The target is a DUF86 domain-containing protein from candidate division MSBL1.

Target sequence: MEQRISDINEWIKGIAKDRFIENEKTKLAVYKAFQELVEAATDICAMHTADKDRSVGDDYENIERASGDLFSKNLESNLKQANGLRNRLVHEYNGLRDEIAYTGLKDLLPELEEFKEDVSD

Starting minibinder sequence: SRERERLSEAFETGSAAFALLRESEDEELARLALRVIEILADVADDDGERRFWRRLAERFRELVEERR

A model of the two together, with the target as the first chain:
Amino acid sequence: MEQRISDINEWIKGIAKDRFIENEKTKLAVYKAFQELVEAATDICAMHTADKDRSVGDDYENIERASGDLFSKNLESNLKQANGLRNRLVHEYNGLRDEIAYTGLKDLLPELEEFKEDVSD
Amino acid sequence: SRERERLSEAFETGSAAFALLRESEDEELARLALRVIEILADVADDDGERRFWRRLAERFRELVEERR
Repeated sequence: MEQRISDINEWIKGIAKDRFIENEKTKLAVYKAFQELVEAATDICAMHTADKDRSVGDDYENIERASGDLFSKNLESNLKQANGLRNRLVHEYNGLRDEIAYTGLKDLLPELEEFKEDVSD
Repeated sequence: SRERERLSEAFETGSAAFALLRESEDEELARLALRVIEILADVADDDGERRFWRRLAERFRELVEERR
């Protein structure tokens, strides 16, 4: 009798844990997608620094160097803020992010293909 | 070609960002993503890629405005 109640409680904990893991995968996938957007922009800034025959600095230095050349000075602050947020997310969720984020992204693949068609000409 | 690869990468990155951020209620993340997409549109050297980022920015602006 006590054994069955204990088994039911463990089953309920298993379900809640599975739903928590699934929500975490979605959150990490969102963070990973944001990270990749920011890195697309900072990679362009790094290539700009390399094209100027300078040592590629950290992301903030590359953003500062590209500002005014590739995009307006007003957008520098926005890209720095985005880079700062990306660094914070990577720091807070490092260790499990890539495996969990990849799985969450894969679960959304059908929706991604549908969106790709909607924006393609 | 190199241009087709850049466009394919933009589709994957931008499409994933929109689909996932539409599900997220994080307003700061969506606002900053919009700004990064606008920068990507400005710096794109391929017309197809630039057009993609501009269309995506329009969709993100709608998303950000609906949440206000």

All the structures and binding effects described here are computer predictions, not laboratory measurements.

## Variant 1: Arg35

We begin in the binder's second helix, changing arginine 35 to glycine. The arginine rests against target Asn78.

Predicted binding is essentially unchanged, so the starting design remains our best so far, the incumbent. Glycine only grazes target Leu75 and Asn78, which suggests that the long side chain contributes little here.

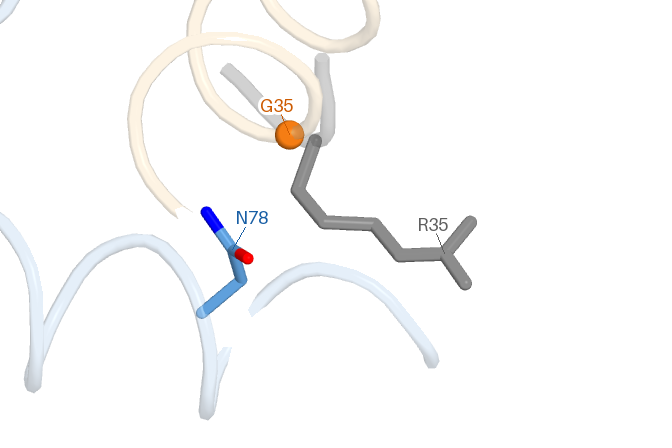
Binder arginine 35 to glycine beside target Asn78, with the old side chain in gray, the new residue in orange and the target in blue. These views use one predicted model apiece and draw its polar contacts as dashes; the discussion ignores those that don't recur across predictions.

## Variant 2: Ile39 and Arg68

Next come isoleucine 39 to valine and arginine 68 to glutamine. The isoleucine, on the second helix, meets target Phe71, Leu75 and Leu79. The arginine ends the binder and has no stable contact.

The pair is predicted to strengthen binding, and both mutations carry forward. Val39 keeps the same partners, while Gln68 stays unengaged. Binder Glu38 now touches target Leu75, and binder Asp42 hydrogen-bonds to target Ser72. The smaller valine may let the helix settle closer, though neither mutation is tested alone.

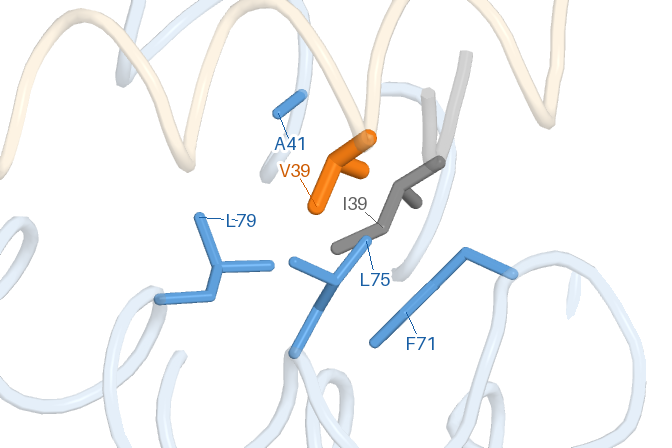
Isoleucine 39 to valine, among target Ala41, Phe71, Leu75 and Leu79.

## Variant 3: Leu40

One position along the binder, we change leucine 40 to arginine. The leucine lies against target Ala40 and Ala41.

Predicted binding is far weaker, and the incumbent stays. The binder can no longer be placed reliably on the target. A likely reason is that this nonpolar surface offers nothing to compensate for burying a strongly polar, charged group.

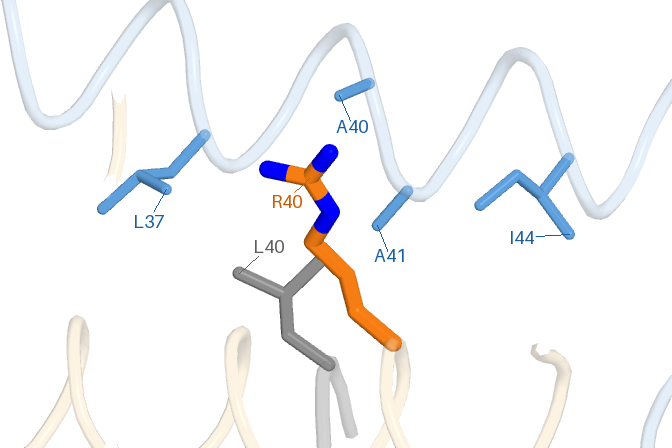
Leucine 40 to arginine, with target Leu37, Ala40, Ala41 and Ile44.

## Variant 4: Arg6 and Asp42

Now take arginine 6 to lysine with aspartate 42 to glutamine. The arginine, on the binder's first helix, forms a salt bridge with target Asp43. The aspartate, on the second, touches target Phe71 and hydrogen-bonds to the backbone and side chain of Ser72.

This variant ranks about level with the incumbent and is set aside. Lys6 has no lasting contact, and binder Glu38 leaves target Leu75. Gln42 preserves the aspartate's interactions, so the hydrogen bonds apparently need no negative charge.

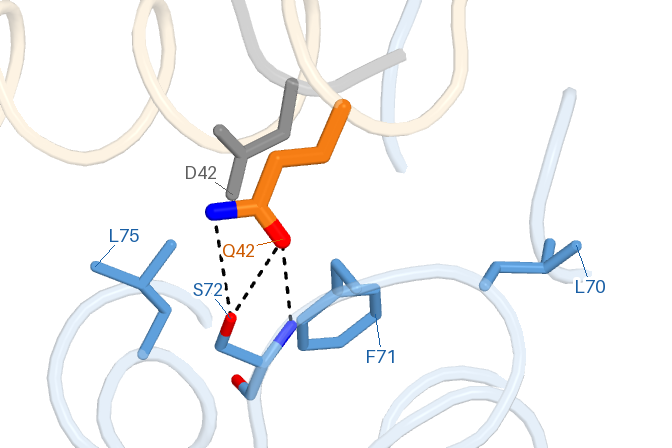
Aspartate 42 to glutamine, near target Leu70, Phe71, Ser72 and Leu75.

## Variant 5: Leu20

On the binder's first helix, we change leucine 20 to glutamine. The leucine contacts target Ala29, Val30 and Leu105.

Predicted binding hardly moves, and we keep the leucine. Glutamine retains only target Ala29, while binder Leu21 gains target Ala33 and Phe34, and some contacts elsewhere lapse. The gains may roughly offset the losses.

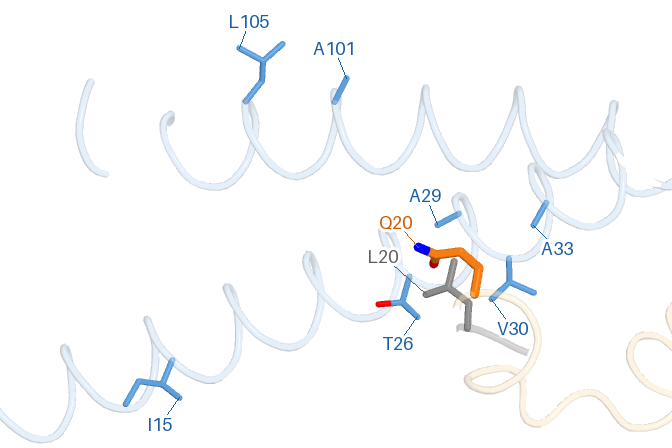
Leucine 20 to glutamine, with target residues including Ala29, Val30, Ala33 and Leu105.

## Variant 6: Val43

Toward the end of the binder's second helix, the mutation is valine 43 to alanine. The valine touches target Ile44, Leu70 and Phe71.

The variant ranks higher and becomes the incumbent. Alanine touches only target Leu70, while binder Arg2 picks up target Met47. Perhaps the branched valine crowds this spot, and alanine, which also suits a helix better, allows an easier fit despite making less contact.

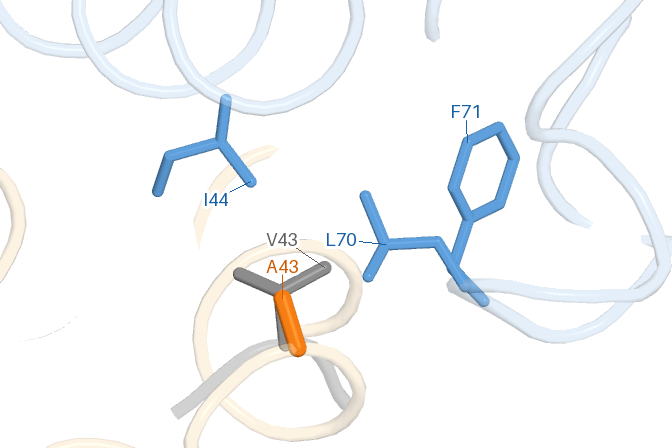
Valine 43 to alanine, beside target Ile44, Leu70 and Phe71.

## Variant 7: Leu29

At the other end of that binder helix, we change leucine 29 to isoleucine. The leucine leans on the aromatic rings of target Tyr31 and Phe34.

This mutation is predicted to diminish binding, so the incumbent stands. Isoleucine keeps both rings and adds target Val30, but distant binder residues Arg2 and Glu3 lose target Met47. The local contacts do not explain the decline; a shift in how the whole binder sits might.

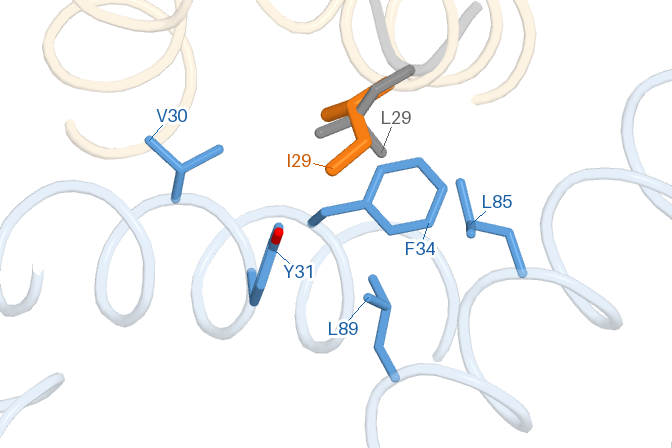
Leucine 29 to isoleucine, among target Val30, Tyr31, Phe34, Leu85 and Leu89.

## Variant 8: Arg6 and Thr13

Here the first helix takes arginine 6 to lysine and threonine 13 to alanine. In this incumbent, the arginine lies along target Ala40, Asp43, Ile44 and Met47, forming a salt bridge with Asp43. The threonine touches target Ala33, Glu36 and Leu37, and hydrogen-bonds to Glu36.

The combination is inferior by the score and is dropped. Lysine keeps just the salt bridge, and alanine touches only target Glu36, without the hydrogen bond. Thinner packing along this helix is a plausible cause, but we cannot assign it to one mutation.

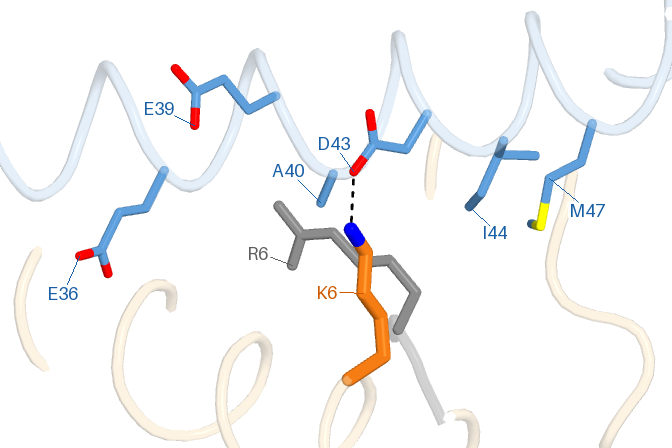
Arginine 6 to lysine, with target residues including Ala40, Asp43, Ile44 and Met47.

## Variant 9: Ser24

In the loop between the binder's first two helices, we change serine 24 to lysine. The serine has no consistent contact with the target.

The variant ranks far lower, and serine stays. Lysine finds no stable partner either, and binder Arg2 and Glu3 lose target Met47. These contacts do not account for so large a drop, although repulsion from nearby target Lys27 is one possibility.

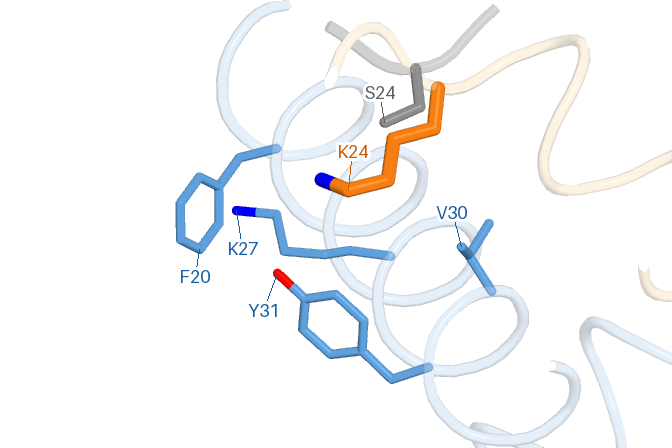
Serine 24 to lysine, near target Phe20, Lys27, Val30 and Tyr31.

## Variant 10: Ala17 and Leu29

Now alanine 17 to leucine accompanies leucine 29 to isoleucine. The alanine, on the first helix, just brushes target Ala33 and Leu37. Binder Leu29 sits against target Tyr31 and Phe34.

Together they are predicted to boost binding, and both enter the incumbent. Leu17 reaches target Val30, Ala33 and Phe34, while Ile29 meets target Val30, Tyr31 and Phe34. Binder Glu28 gains contact with target Leu85 and a salt bridge to Arg88, though binder Thr13 loses its hydrogen bond.

Only Leu17 separates this design from variant 7, so it appears to supply the benefit, at least alongside Ile29. It probably fills hydrophobic space that alanine leaves open.

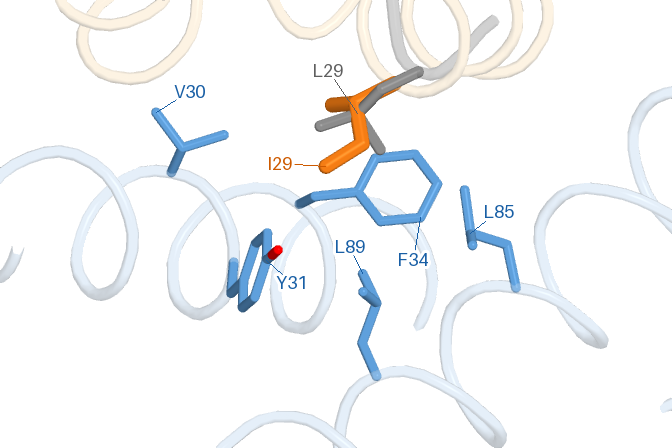
Leucine 29 to isoleucine, facing target Val30, Tyr31, Phe34, Leu85 and Leu89.

## Variant 11: Ile29

Staying at that binder position, we change isoleucine 29 to threonine. The isoleucine spans target Val30, Tyr31 and Phe34.

The two designs are comparable by the score, and isoleucine remains. The smaller, more polar threonine holds only target Phe34, while binder Leu21 regains target Val30. With Leu17 in place, the binder may have little need for a large side chain at 29.

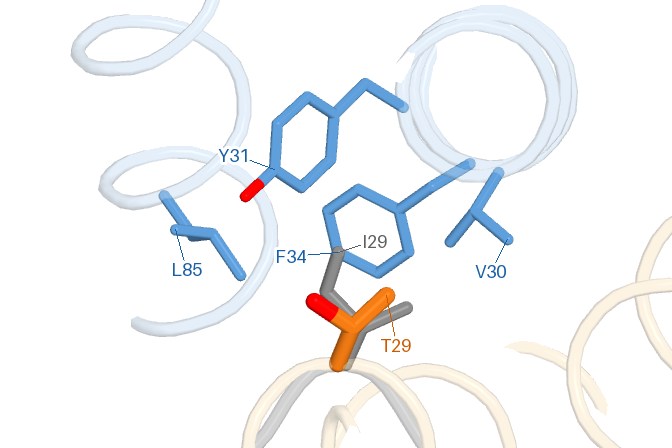
Isoleucine 29 to threonine near target Val30, Tyr31, Phe34 and Leu85, with the old binder overlaid on the new pose.

## Variant 12: Thr13 and Asp42

This variant combines threonine 13 to isoleucine with aspartate 42 to glutamate. The threonine meets target Ala33, Glu36 and Leu37. The aspartate touches target Phe71 and hydrogen-bonds to Ser72.

Predicted binding is much the same, and neither mutation is kept. Both new residues retain their predecessors' partners, which may explain the tie. Glutamate, like glutamine earlier, can accept hydrogen bonds from the target's loop despite its extra length.

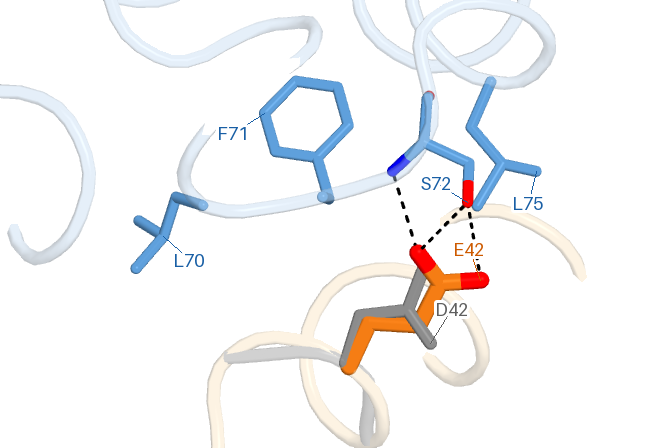
Aspartate 42 to glutamate near target Leu70, Phe71, Ser72 and Leu75, with the old binder overlaid on the new pose.

## Variant 13: Gly14 and Leu20

Within the binder's first helix, we change glycine 14 to proline and leucine 20 to methionine. The glycine makes glancing contact with target Leu37, and the leucine rests on target Ala29 and Val30.

The pair is predicted to weaken binding sharply and is discarded. No dependable arrangement of the complex emerges. Proline is the natural suspect, since it lacks the backbone hydrogen that a helix uses for bonding, but its effect is not separated from methionine's.

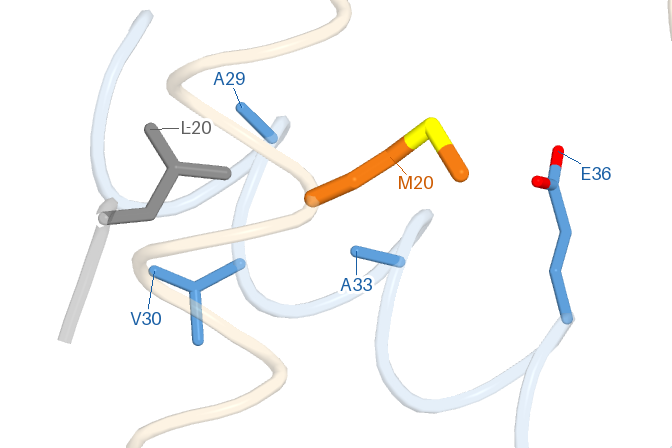
Leucine 20 to methionine near target Ala29, Val30, Ala33 and Glu36, with the variant overlaid on the earlier design's pose.

## Variant 14: Ser24

We return to the binder's loop for serine 24 to tryptophan. In the current incumbent, the serine skims target Val30.

The ranking shows no real change, so we retain serine. Tryptophan spreads across target Thr26, Lys27, Val30 and Tyr31, yet the added contact brings no predicted advantage. Since this large ring is tolerated, size alone seems unlikely to explain the earlier result with lysine.

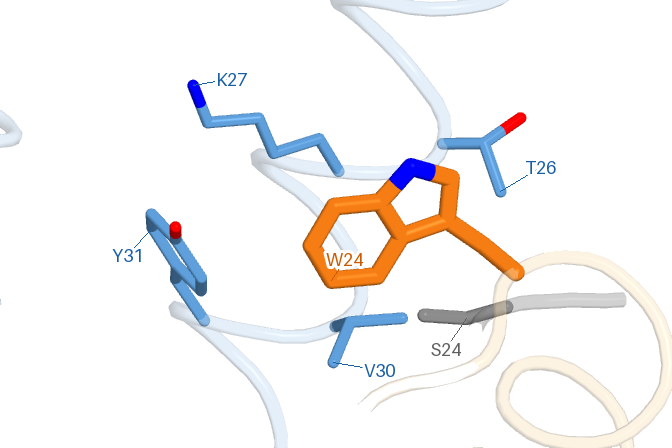
Serine 24 to tryptophan, beside target Thr26, Lys27, Val30 and Tyr31.

## Variant 15: Glu28 and Glu38

The second helix now takes glutamate 28 to phenylalanine and glutamate 38 to alanine. Binder Glu28 touches target Leu85 and forms a salt bridge with Arg88, while binder Glu38 lies against target Leu75.

Predicted binding is weaker, and both glutamates stay. Phenylalanine keeps target Leu85 but cannot form the salt bridge, and alanine scarcely reaches target Leu75 and Asn78. Binder Leu32 also loses target Gln81 and Ala82. The lost charge pair, the reduced packing or both could be responsible.

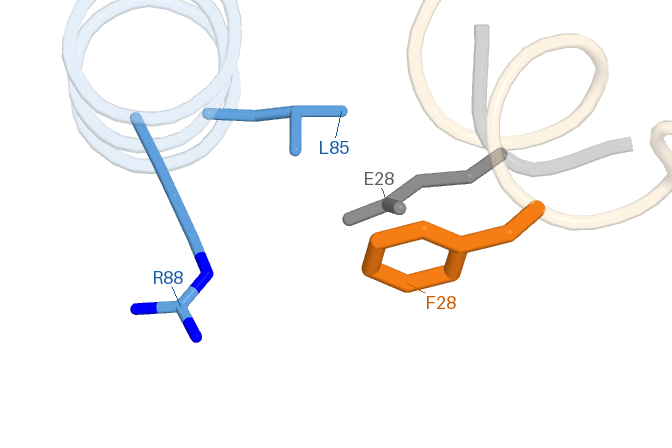
Glutamate 28 to phenylalanine, beside target Leu85 and Arg88.

## Variant 16: Leu7

Early in the binder's first helix, we change leucine 7 to methionine. The leucine contacts target Ile44.

This leaves predicted binding about where it is, and the incumbent holds. Methionine meets the same residue, so either hydrophobic side chain seems adequate here.

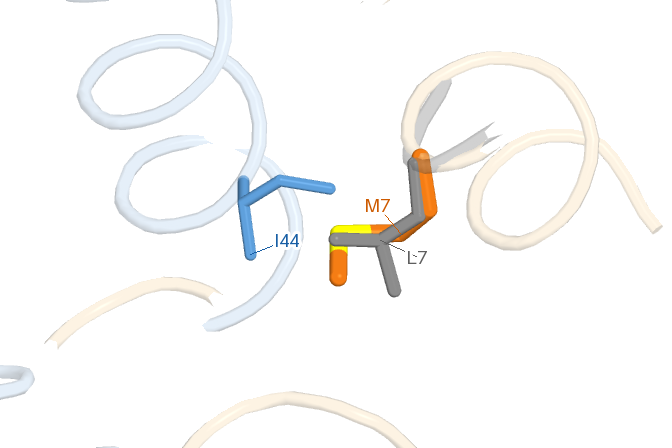
Leucine 7 to methionine beside target Ile44, with the old binder overlaid on the new pose.

## Variant 17: Arg6 and Asp26

Arginine 6 to lysine appears again, now with aspartate 26 to tyrosine in the binder's loop. The arginine runs along target Ala40, Ile44 and Met47 and pairs with Asp43. The aspartate lightly touches target Tyr31.

The variant ranks alongside the incumbent and is not adopted. Lysine keeps the salt bridge and target Met47, while tyrosine reaches target Lys27, Val30 and Tyr31. Both mutations may be neutral, or the new loop contacts may offset lysine's reduced packing.

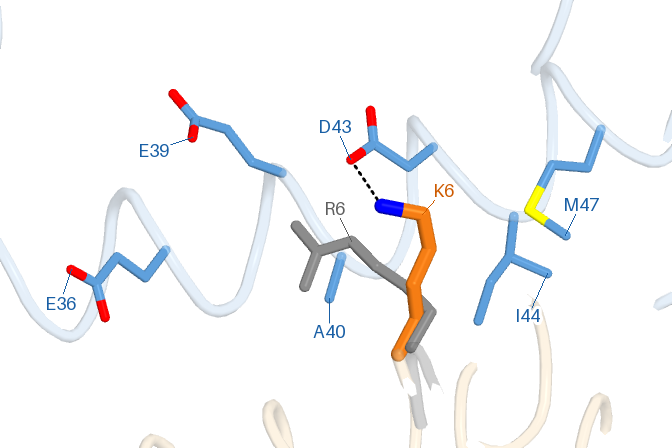
Arginine 6 to lysine, near target residues including Ala40, Asp43, Ile44 and Met47.

## Variant 18: Arg35 and Leu40

On the binder's second helix, we pair arginine 35 to leucine with leucine 40 to asparagine. The arginine touches target Leu75 and Asn78, and the original leucine sits against target Leu37 and Ala41.

This variant is far inferior by the score and is rejected. The prediction settles on no trustworthy binding position. Earlier, position 35 tolerates glycine while position 40 does not tolerate arginine, so a polar group at 40 is the likelier cause, though the pair cannot prove it.

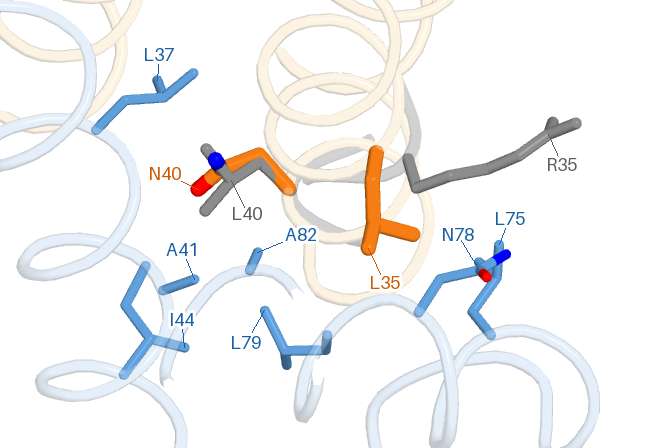
Arginine 35 to leucine and leucine 40 to asparagine near target Leu37, Ala41, Leu75 and Asn78, with the variant overlaid on the earlier design's pose.

## What this target wants

The best design overall is variant 10, whose predicted binding is far stronger than the starting design's. It carries alanine 17 to leucine, leucine 29 to isoleucine, isoleucine 39 to valine, valine 43 to alanine and arginine 68 to glutamine.

Final sequence: SRERERLSEAFETGSALFALLRESEDEEIARLALRVIEVLADAADDDGERRFWRRLAERFRELVEERQ

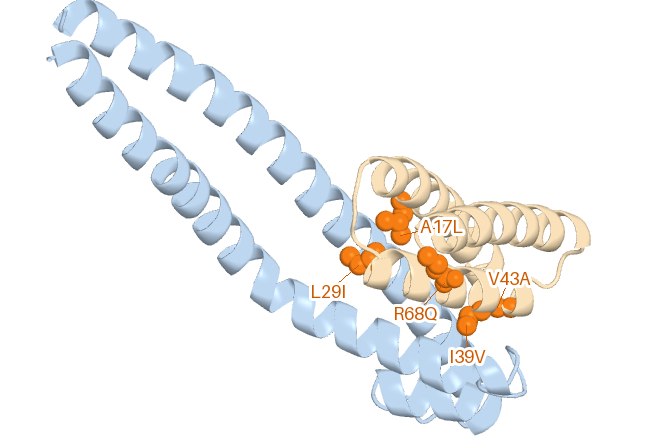
The final complex, with the target in pale blue, the binder in pale orange and side chains that differ from the start as orange spheres.

The predictions favor a hydrophobic face built from the binder's first two helices. Binder Leu17, Ile29, Leu32 and Ala33 gather around target Phe34, while binder Val36, Ile37 and Leu40 cover target Leu37. Size appears to matter locally: leucine suits position 17, alanine suits 43, and valine at 39, tested only in a pair, fits against target Phe71, Leu75 and Leu79.

Around that core, the favored design matches polar groups. Binder Arg6 pairs with target Asp43, and binder Glu28 with target Arg88. Binder position 42 hydrogen-bonds to target Ser72, whether as aspartate, glutamate or glutamine.

In the binder, the predictions argue against polar or charged residues at 40, lysine at 24 and probably proline within the first helix. They also give no clear reward for adding aromatic bulk to the loop, even when it makes new contacts.